Target, the Coriobacteriia protein TrpR YerC/YecD: MTVAGEKNDELGRLLEALCSLETTEEARALLADLCTPREVEDLSQRLEVARMLAAGASYADVSRTTGASSTTVSRVSKCLNGEKGGYRMVLSRLGE

Starting design, an 82-residue minibinder: SLAERIQLAIDLQEEVKTIAEKNGFKTPADNAQFMIDFLKEIRAEDDITEEEAEIIEYLIEMGKKNLKKVKAAAKAKKASNQ

In silico complex, binder last:
């Protein structure tokens, strides 16, 4: 039942906190406390990269529009088409 | 070797680009060029990270799939012009 406990408990608590959020105001507050402004900007950028790629935008257009590096665009592309499905799931729920 | 994997990825994207350009497929050609430029940047690095190595493998698989797609599209375009 248990994993090697101390490190994995921290991730689990973060996941539960994220799942407890019900409004964008709550999400904004948590992100503001957990992250630096730059970290929030980076997260926002990755999601926008995923949205644009899923909508069929070219990689160059995505990079130019979002400011994301080639590494970031490629990493997001890999995740978007990968097994985890986090981007696909969220984008579907947001009507993308 | 890693150098060989990078070169394979580049070669696949170059072939995609060539076919796409020949047939006027602008987006596939532009995407192929973007990936070629990126792979050359990785190749020039002193130390390639584990994440970059995983991306290289992804780009090989994407290149193979895109090559099949552009070849099929080129064949279909040729057939429809008759």
């Amino acid at each position: 039942m248990t994993v090697a406990g101390e490190k994995n408990d921290e991730l689990g608590r973060l996941l539960e906190a994220l799942c407890s959020l019900e409004t964008t105001e709550e999400a904004r507050a948590l992100l503001a406390d957990l992250c630096t402004p730059r970290e929030v900007e980076d997260l926002s950028q990755r999601l926008e990269v995923a949205r644009m790629l899923a909508a069929g935008a070219s990689y160059a257009d995505v990079s130019r529009t979002t400011g994301a590096s080639s590494t970031t665009v490629s990493r997001v592309s890999k995740c978007l088409n990968g097994e985890k499905g986090g981007y696909r799931m969220v984008l579907s729920r947001l009507g993308e | 070797s890693l150098a060989e994997r990078i070169q394979l990825a580049i070669d696949l994207q170059e072939e995609v680009k060539t076919i796409a350009e020949k047939n006027g497929f602008k987006t596939p050609a532009d995407n192929a060029q973007f990936m070629i430029d990126f792979l050359k940047e990785i190749r020039a690095e002193d130390d390639i990270t584990e994440e970059e190595a995983e991306i290289i493998e992804y780009l090989i698989e994407m290149g193979k799939k895109n090559l099949k797609k552009v070849k099929a599209a080129a064949k279909a375009k040729k057939a429809s012009n008759q």

The site on the target is mostly helical. Binder helix 2 covers an uncharged patch made of loop residue S58 together with Y59, A60, S63, S70, T71 and S74. Binder helix 3 meets a positively charged stretch around target R75, S77 and K78. All structures and substitution effects here are inferred from computational predictions, not measured. Each design is built from and compared with the parent, meaning the best design so far.

## T27V and F38M

Combining T27V with F38M underperforms the starting design in silico. Valine keeps threonine's contact with target S58. Binder F38 lies against target S70, T71 and S74, whereas methionine reaches only S70 and S74. The lost T71 contact may matter, but the effects of the two substitutions cannot be separated.

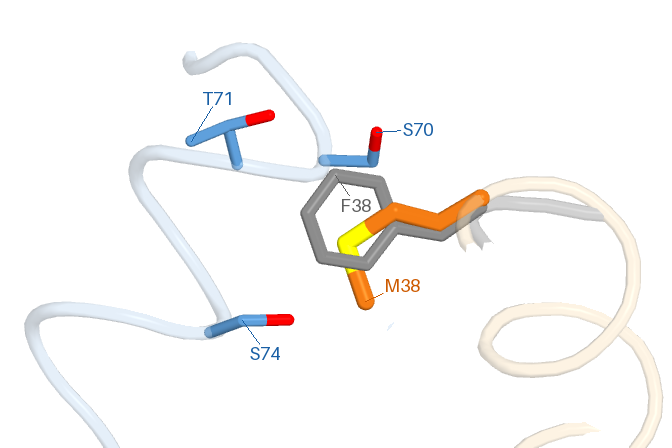
F38M beside target S70, T71 and S74, with the old side chain gray, the new one orange and target residues blue. Only one of the repeated predictions is pictured each time, with dashes for its possible hydrogen bonds; the text follows the consensus of the predictions, so the two can differ.

## E51S and E54Q

With E51S and E54Q, the design underperforms the parent. On helix 3, the salt bridge from E51 to target R75 becomes a serine hydrogen bond, while position 54 only grazes target K78 before and after. Removing two negative charges probably makes the helix a poorer match for this basic surface.

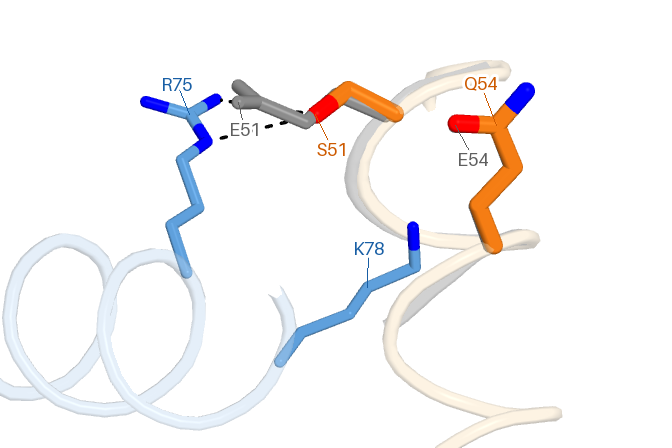
E51S and E54Q with target R75 and K78.

## F34I, E51Q and Y58T

The design carrying F34I, E51Q and Y58T underperforms by a wide margin. In the parent, F34 rests against target Y59, A60, S63 and S70, E51 pairs with target R75, and Y58 hydrogen-bonds to target S77 and N81. The variant cannot be placed reliably, so its contacts are unknown. Losing two rings and a charge plausibly undermines both contact helices at once.

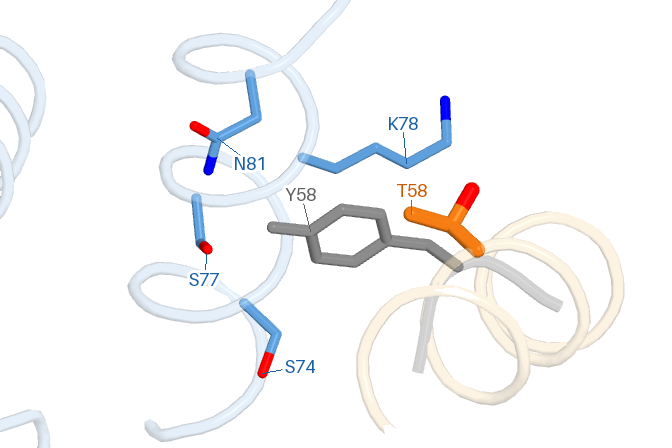
Y58T laid onto the parent's pose, near target S74, S77, K78 and N81.

## N31D and M35Y

Together, N31D and M35Y greatly underperform in silico. Both original helix 2 residues touch target Y59, and N31 hydrogen-bonds to its backbone. Aspartate lacks the amide's hydrogen-bond donor and tyrosine is bulkier than methionine. Either could disturb the fit, but no dependable arrangement of the complex emerges to show how.

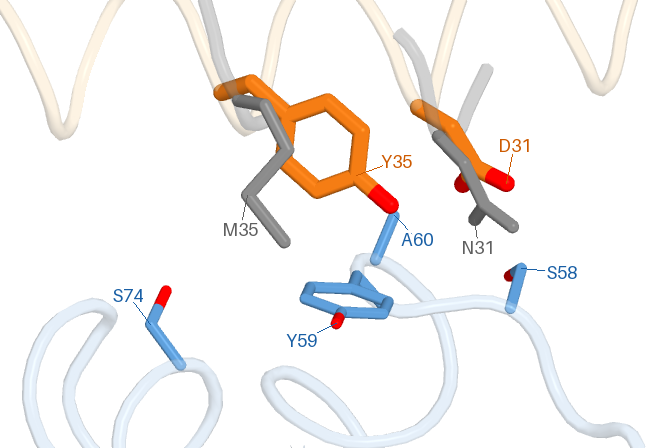
N31D and M35Y with target S58, Y59, A60 and S74.

## T27V, F38M and L59N

A design with T27V, F38M and L59N performs on a par with the parent and is not kept. V27 now only brushes target S58, M38 retains target S70, T71 and S74, and N59 just reaches S74. Binder M35 and I55 gain contacts with target S74 and T71, respectively. Since T27V and F38M underperformed on their own, L59N appears to offset their cost.

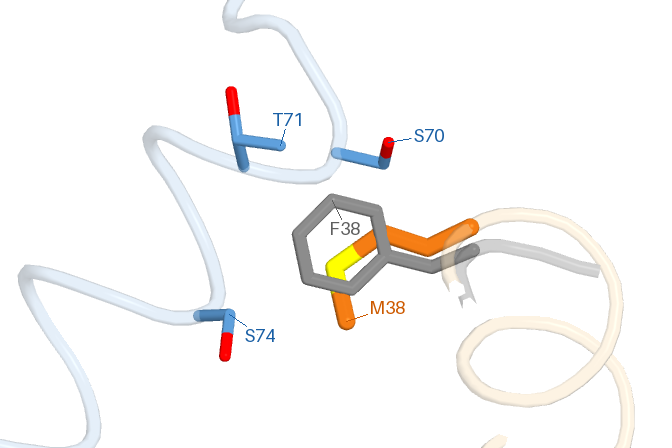
F38M next to target S70, T71 and S74.

## N31D and I55T

Pairing N31D with I55T underperforms severely. The substitutions alter the amide bonded to the backbone of target Y59 and shorten the side chain lying against target R75, and the binder's placement becomes uncertain. A second large drop with N31D casts suspicion on it, though it is never tested alone.

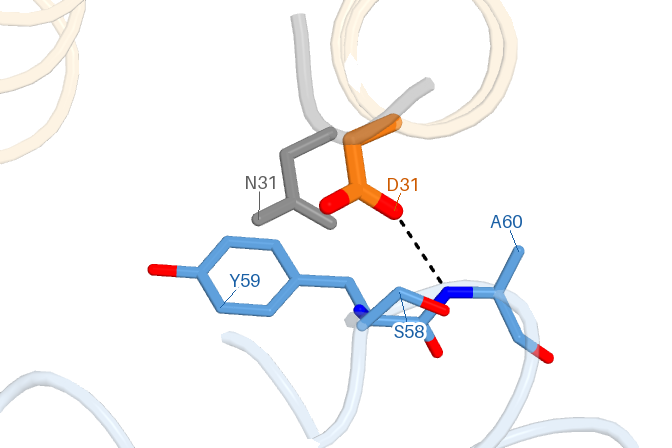
N31D with target S58, Y59 and A60.

## E51K and E54Y

Substituting E51K and E54Y gives a design that falls far short of the parent in silico. Lysine puts a positive charge where glutamate paired with target R75, and tyrosine removes an acid near target K78. Charge repulsion is a reasonable inference, although the prediction offers no trustworthy contacts to confirm it.

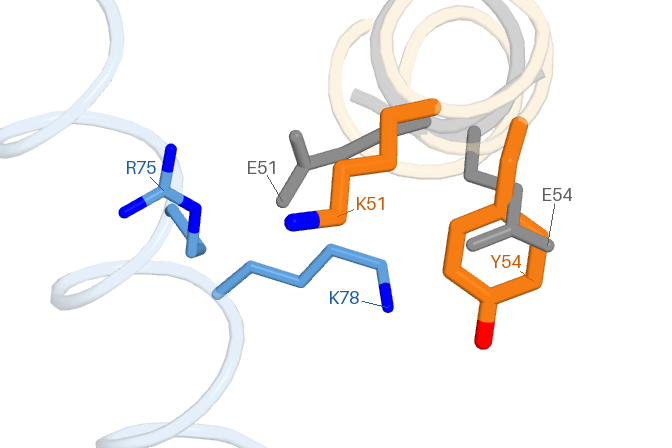
E51K and E54Y laid onto the parent's pose, beside target R75 and K78.

## D30S and L59N

With D30S and L59N, the design outperforms the starting sequence and becomes the parent. Neither original residue touches the target consistently. S30 lightly meets target S58 and A60, N59 has no stable contact, and binder I55 now lies against target S74. These small changes do not readily explain the gain, though it agrees with the earlier sign that L59N helps.

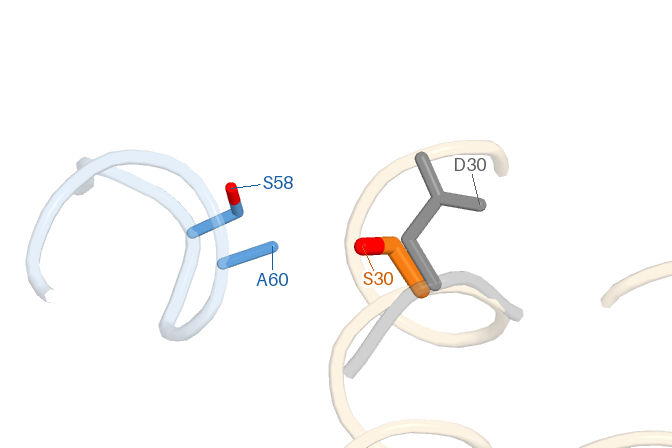
D30S beside target S58 and A60.

## N31Q and I55W

The combination of N31Q and I55W strongly underperforms the new parent. Glutamine keeps the amide but extends it by a carbon, which may spoil the hydrogen bond to the backbone of target Y59. Tryptophan may be too large for isoleucine's place against target S74. Both ideas are tentative, as the variant has no well-defined position on the target.

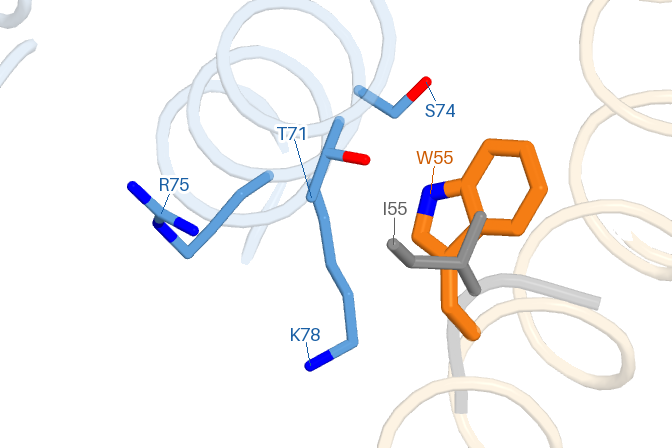
I55W laid onto the parent's pose, among target T71, S74, R75 and K78.

## N31M and M35S

Introducing N31M and M35S makes the design underperform heavily. No reliable complex is predicted. Methionine at 31 cannot reproduce asparagine's hydrogen bond to target Y59, and serine at 35 offers little nonpolar surface to that same residue, so helix 2 probably loses its footing there.

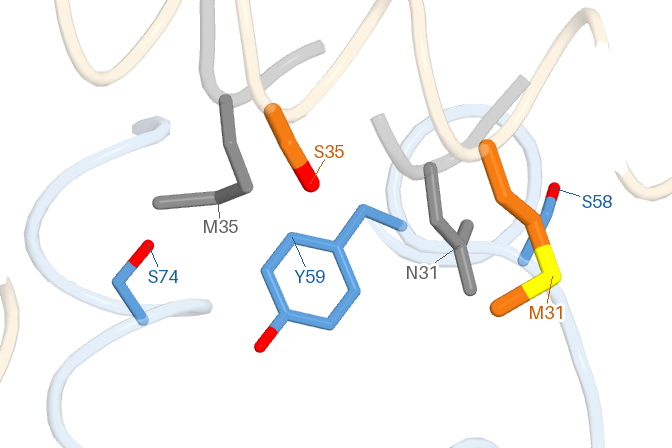
N31M and M35S with target S58, Y59 and S74.

## I55N and Y58H

In silico, I55N with Y58H underperforms by a large margin. In the parent, I55 contacts target S74, while Y58 lies along target S77 and K78 and hydrogen-bonds to S77 and N81. A polar residue at 55 and a shorter ring at 58 may loosen helix 3, but the variant's geometry is too uncertain to tell.

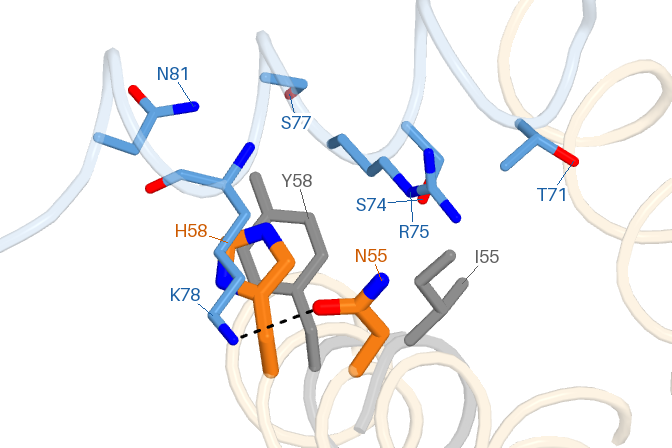
I55N and Y58H with target T71, S74, R75, S77, K78 and N81.

## F34V and F38K

The F34V and F38K design sharply underperforms. The parent's two rings cover much of the uncharged patch: F34 spans target Y59, A60, S63, S70 and V73, and F38 spans S70, T71 and S74. Valine likely leaves a gap, and lysine brings a charge with no evident partner. The binder finds no convincing placement.

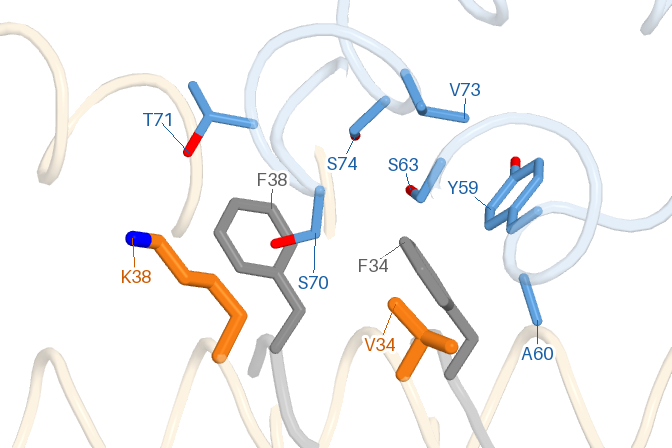
F34V and F38K with target Y59, A60, S63, S70, T71, V73 and S74.

## F38R and E51Y

Changing the parent by F38R and E51Y yields a design that underperforms badly. Arginine replaces the ring over target S70, T71 and S74, and tyrosine removes the acid paired with target R75. The new contacts are unresolved, but both substitutions make the binder more positive, which is expected to suit this site poorly.

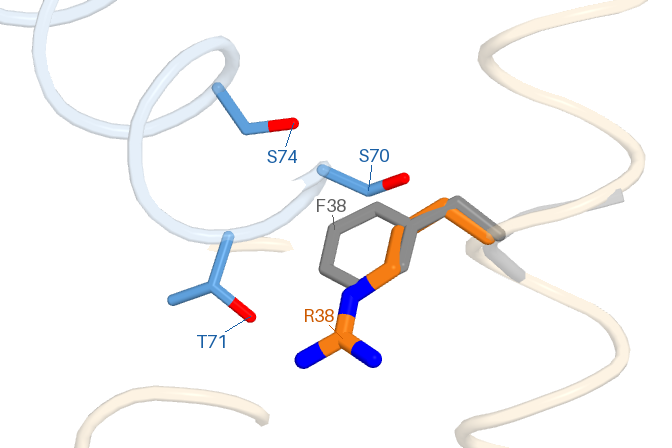
F38R laid onto the parent's pose, near target S70, T71 and S74.

## F38M and E51D

Together, F38M and E51D outperform the parent in silico, and both are carried forward. Methionine preserves the contacts with target S70, T71 and S74, and aspartate preserves the salt bridge to target R75. Binder M35 gains target S74, I42 gains T71, and I55 shifts from S74 to T71. Keeping the chemistry while changing the shape may let the helices settle better. F38M also appeared in designs that did not improve, so it cannot take the credit alone.

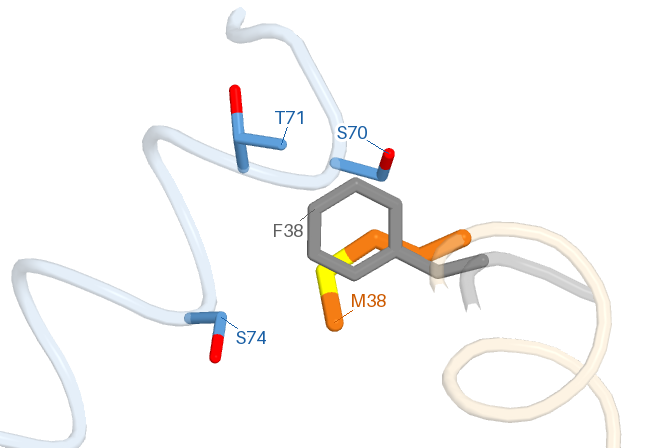
F38M against target S70, T71 and S74.

## F34Y and I42F

Adding F34Y and I42F produces a design that underperforms. Y34 gains a hydrogen bond to target S63 but loses contact with V73, and F42 only skims target T71, where isoleucine sat firmly. Binder M38 also loses T71, and the parent's hydrogen bond from N59 to target S74 disappears. The extra bulk seems to cost more than the new hydrogen bond returns.

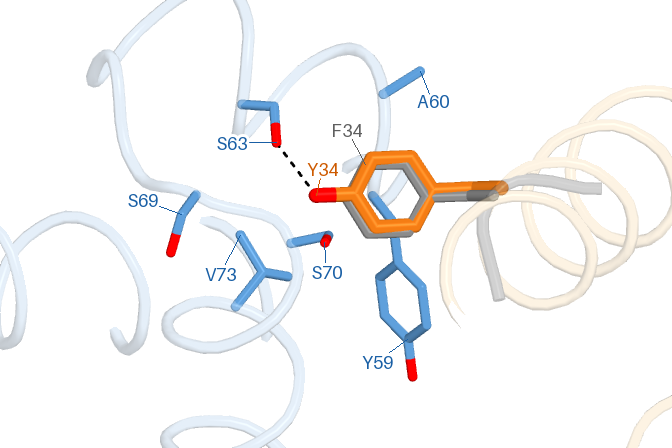
F34Y among target Y59, A60, S63, S69, S70 and V73.

## M35L, Y58D and K65S

The design with M35L, Y58D and K65S outperforms the parent and replaces it. L35 keeps methionine's contacts with target Y59 and S74. D58 gives up tyrosine's hydrogen bonds to target S77 and N81 for a salt bridge with K78. Binder E61 also pairs with K78, M62 settles against it, and I55 regains target R75, while I42 loses T71. Position 65 has no lasting contact either way. Better charge matching is a plausible cause, though no substitution is isolated.

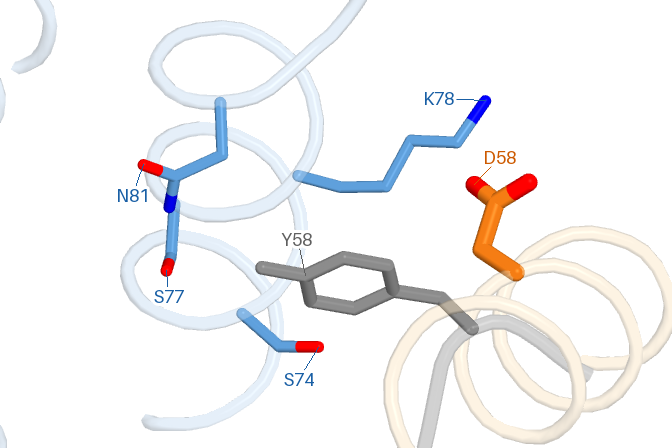
Y58D with target S74, S77, K78 and N81.

## What the predictions favor

The best design overall carries D30S, M35L, F38M, E51D, Y58D, L59N and K65S. It far outperforms the starting design in silico, and its interface is confidently predicted.

Final sequence: SLAERIQLAIDLQEEVKTIAEKNGFKTPASNAQFLIDMLKEIRAEDDITEDEAEIIEDNIEMGKSNLKKVKAAAKAKKASNQ

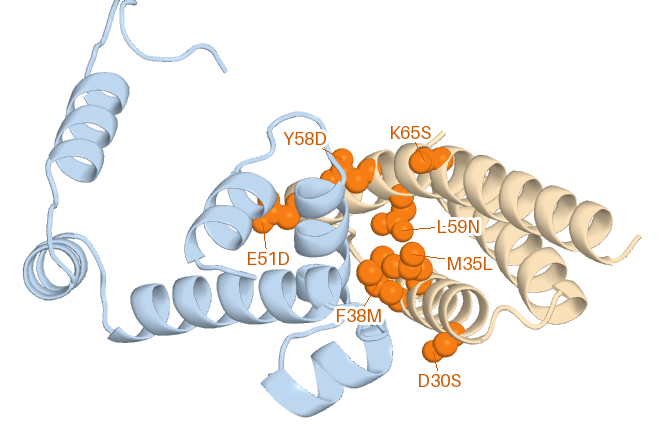
The final complex, with the target pale blue, the binder pale orange and side chains that differ from the start as orange spheres.

On binder helix 2, the predictions favor asparagine at 31 to hydrogen-bond with the backbone of target Y59, phenylalanine at 34 to reach across to target V73, and nonpolar side chains at 35 and 38, here leucine and methionine. T27 borders this group at target S58.

On helix 3, they favor isoleucine at 55 against target T71 and R75, asparagine at 59 bonded to target S74, and acids facing the basic residues. Binder D58 and E61 pair with target K78, with M62 alongside. An acid at 51 persists in every parent, although in the final complex it is E54 that pairs with target R75.

The predictions disfavor designs that replace N31 or I55, shrink F34, enlarge positions 34 and 42 together, or put positive charge at 38 or 51. Because every design changes several residues, these preferences are inferences from combinations.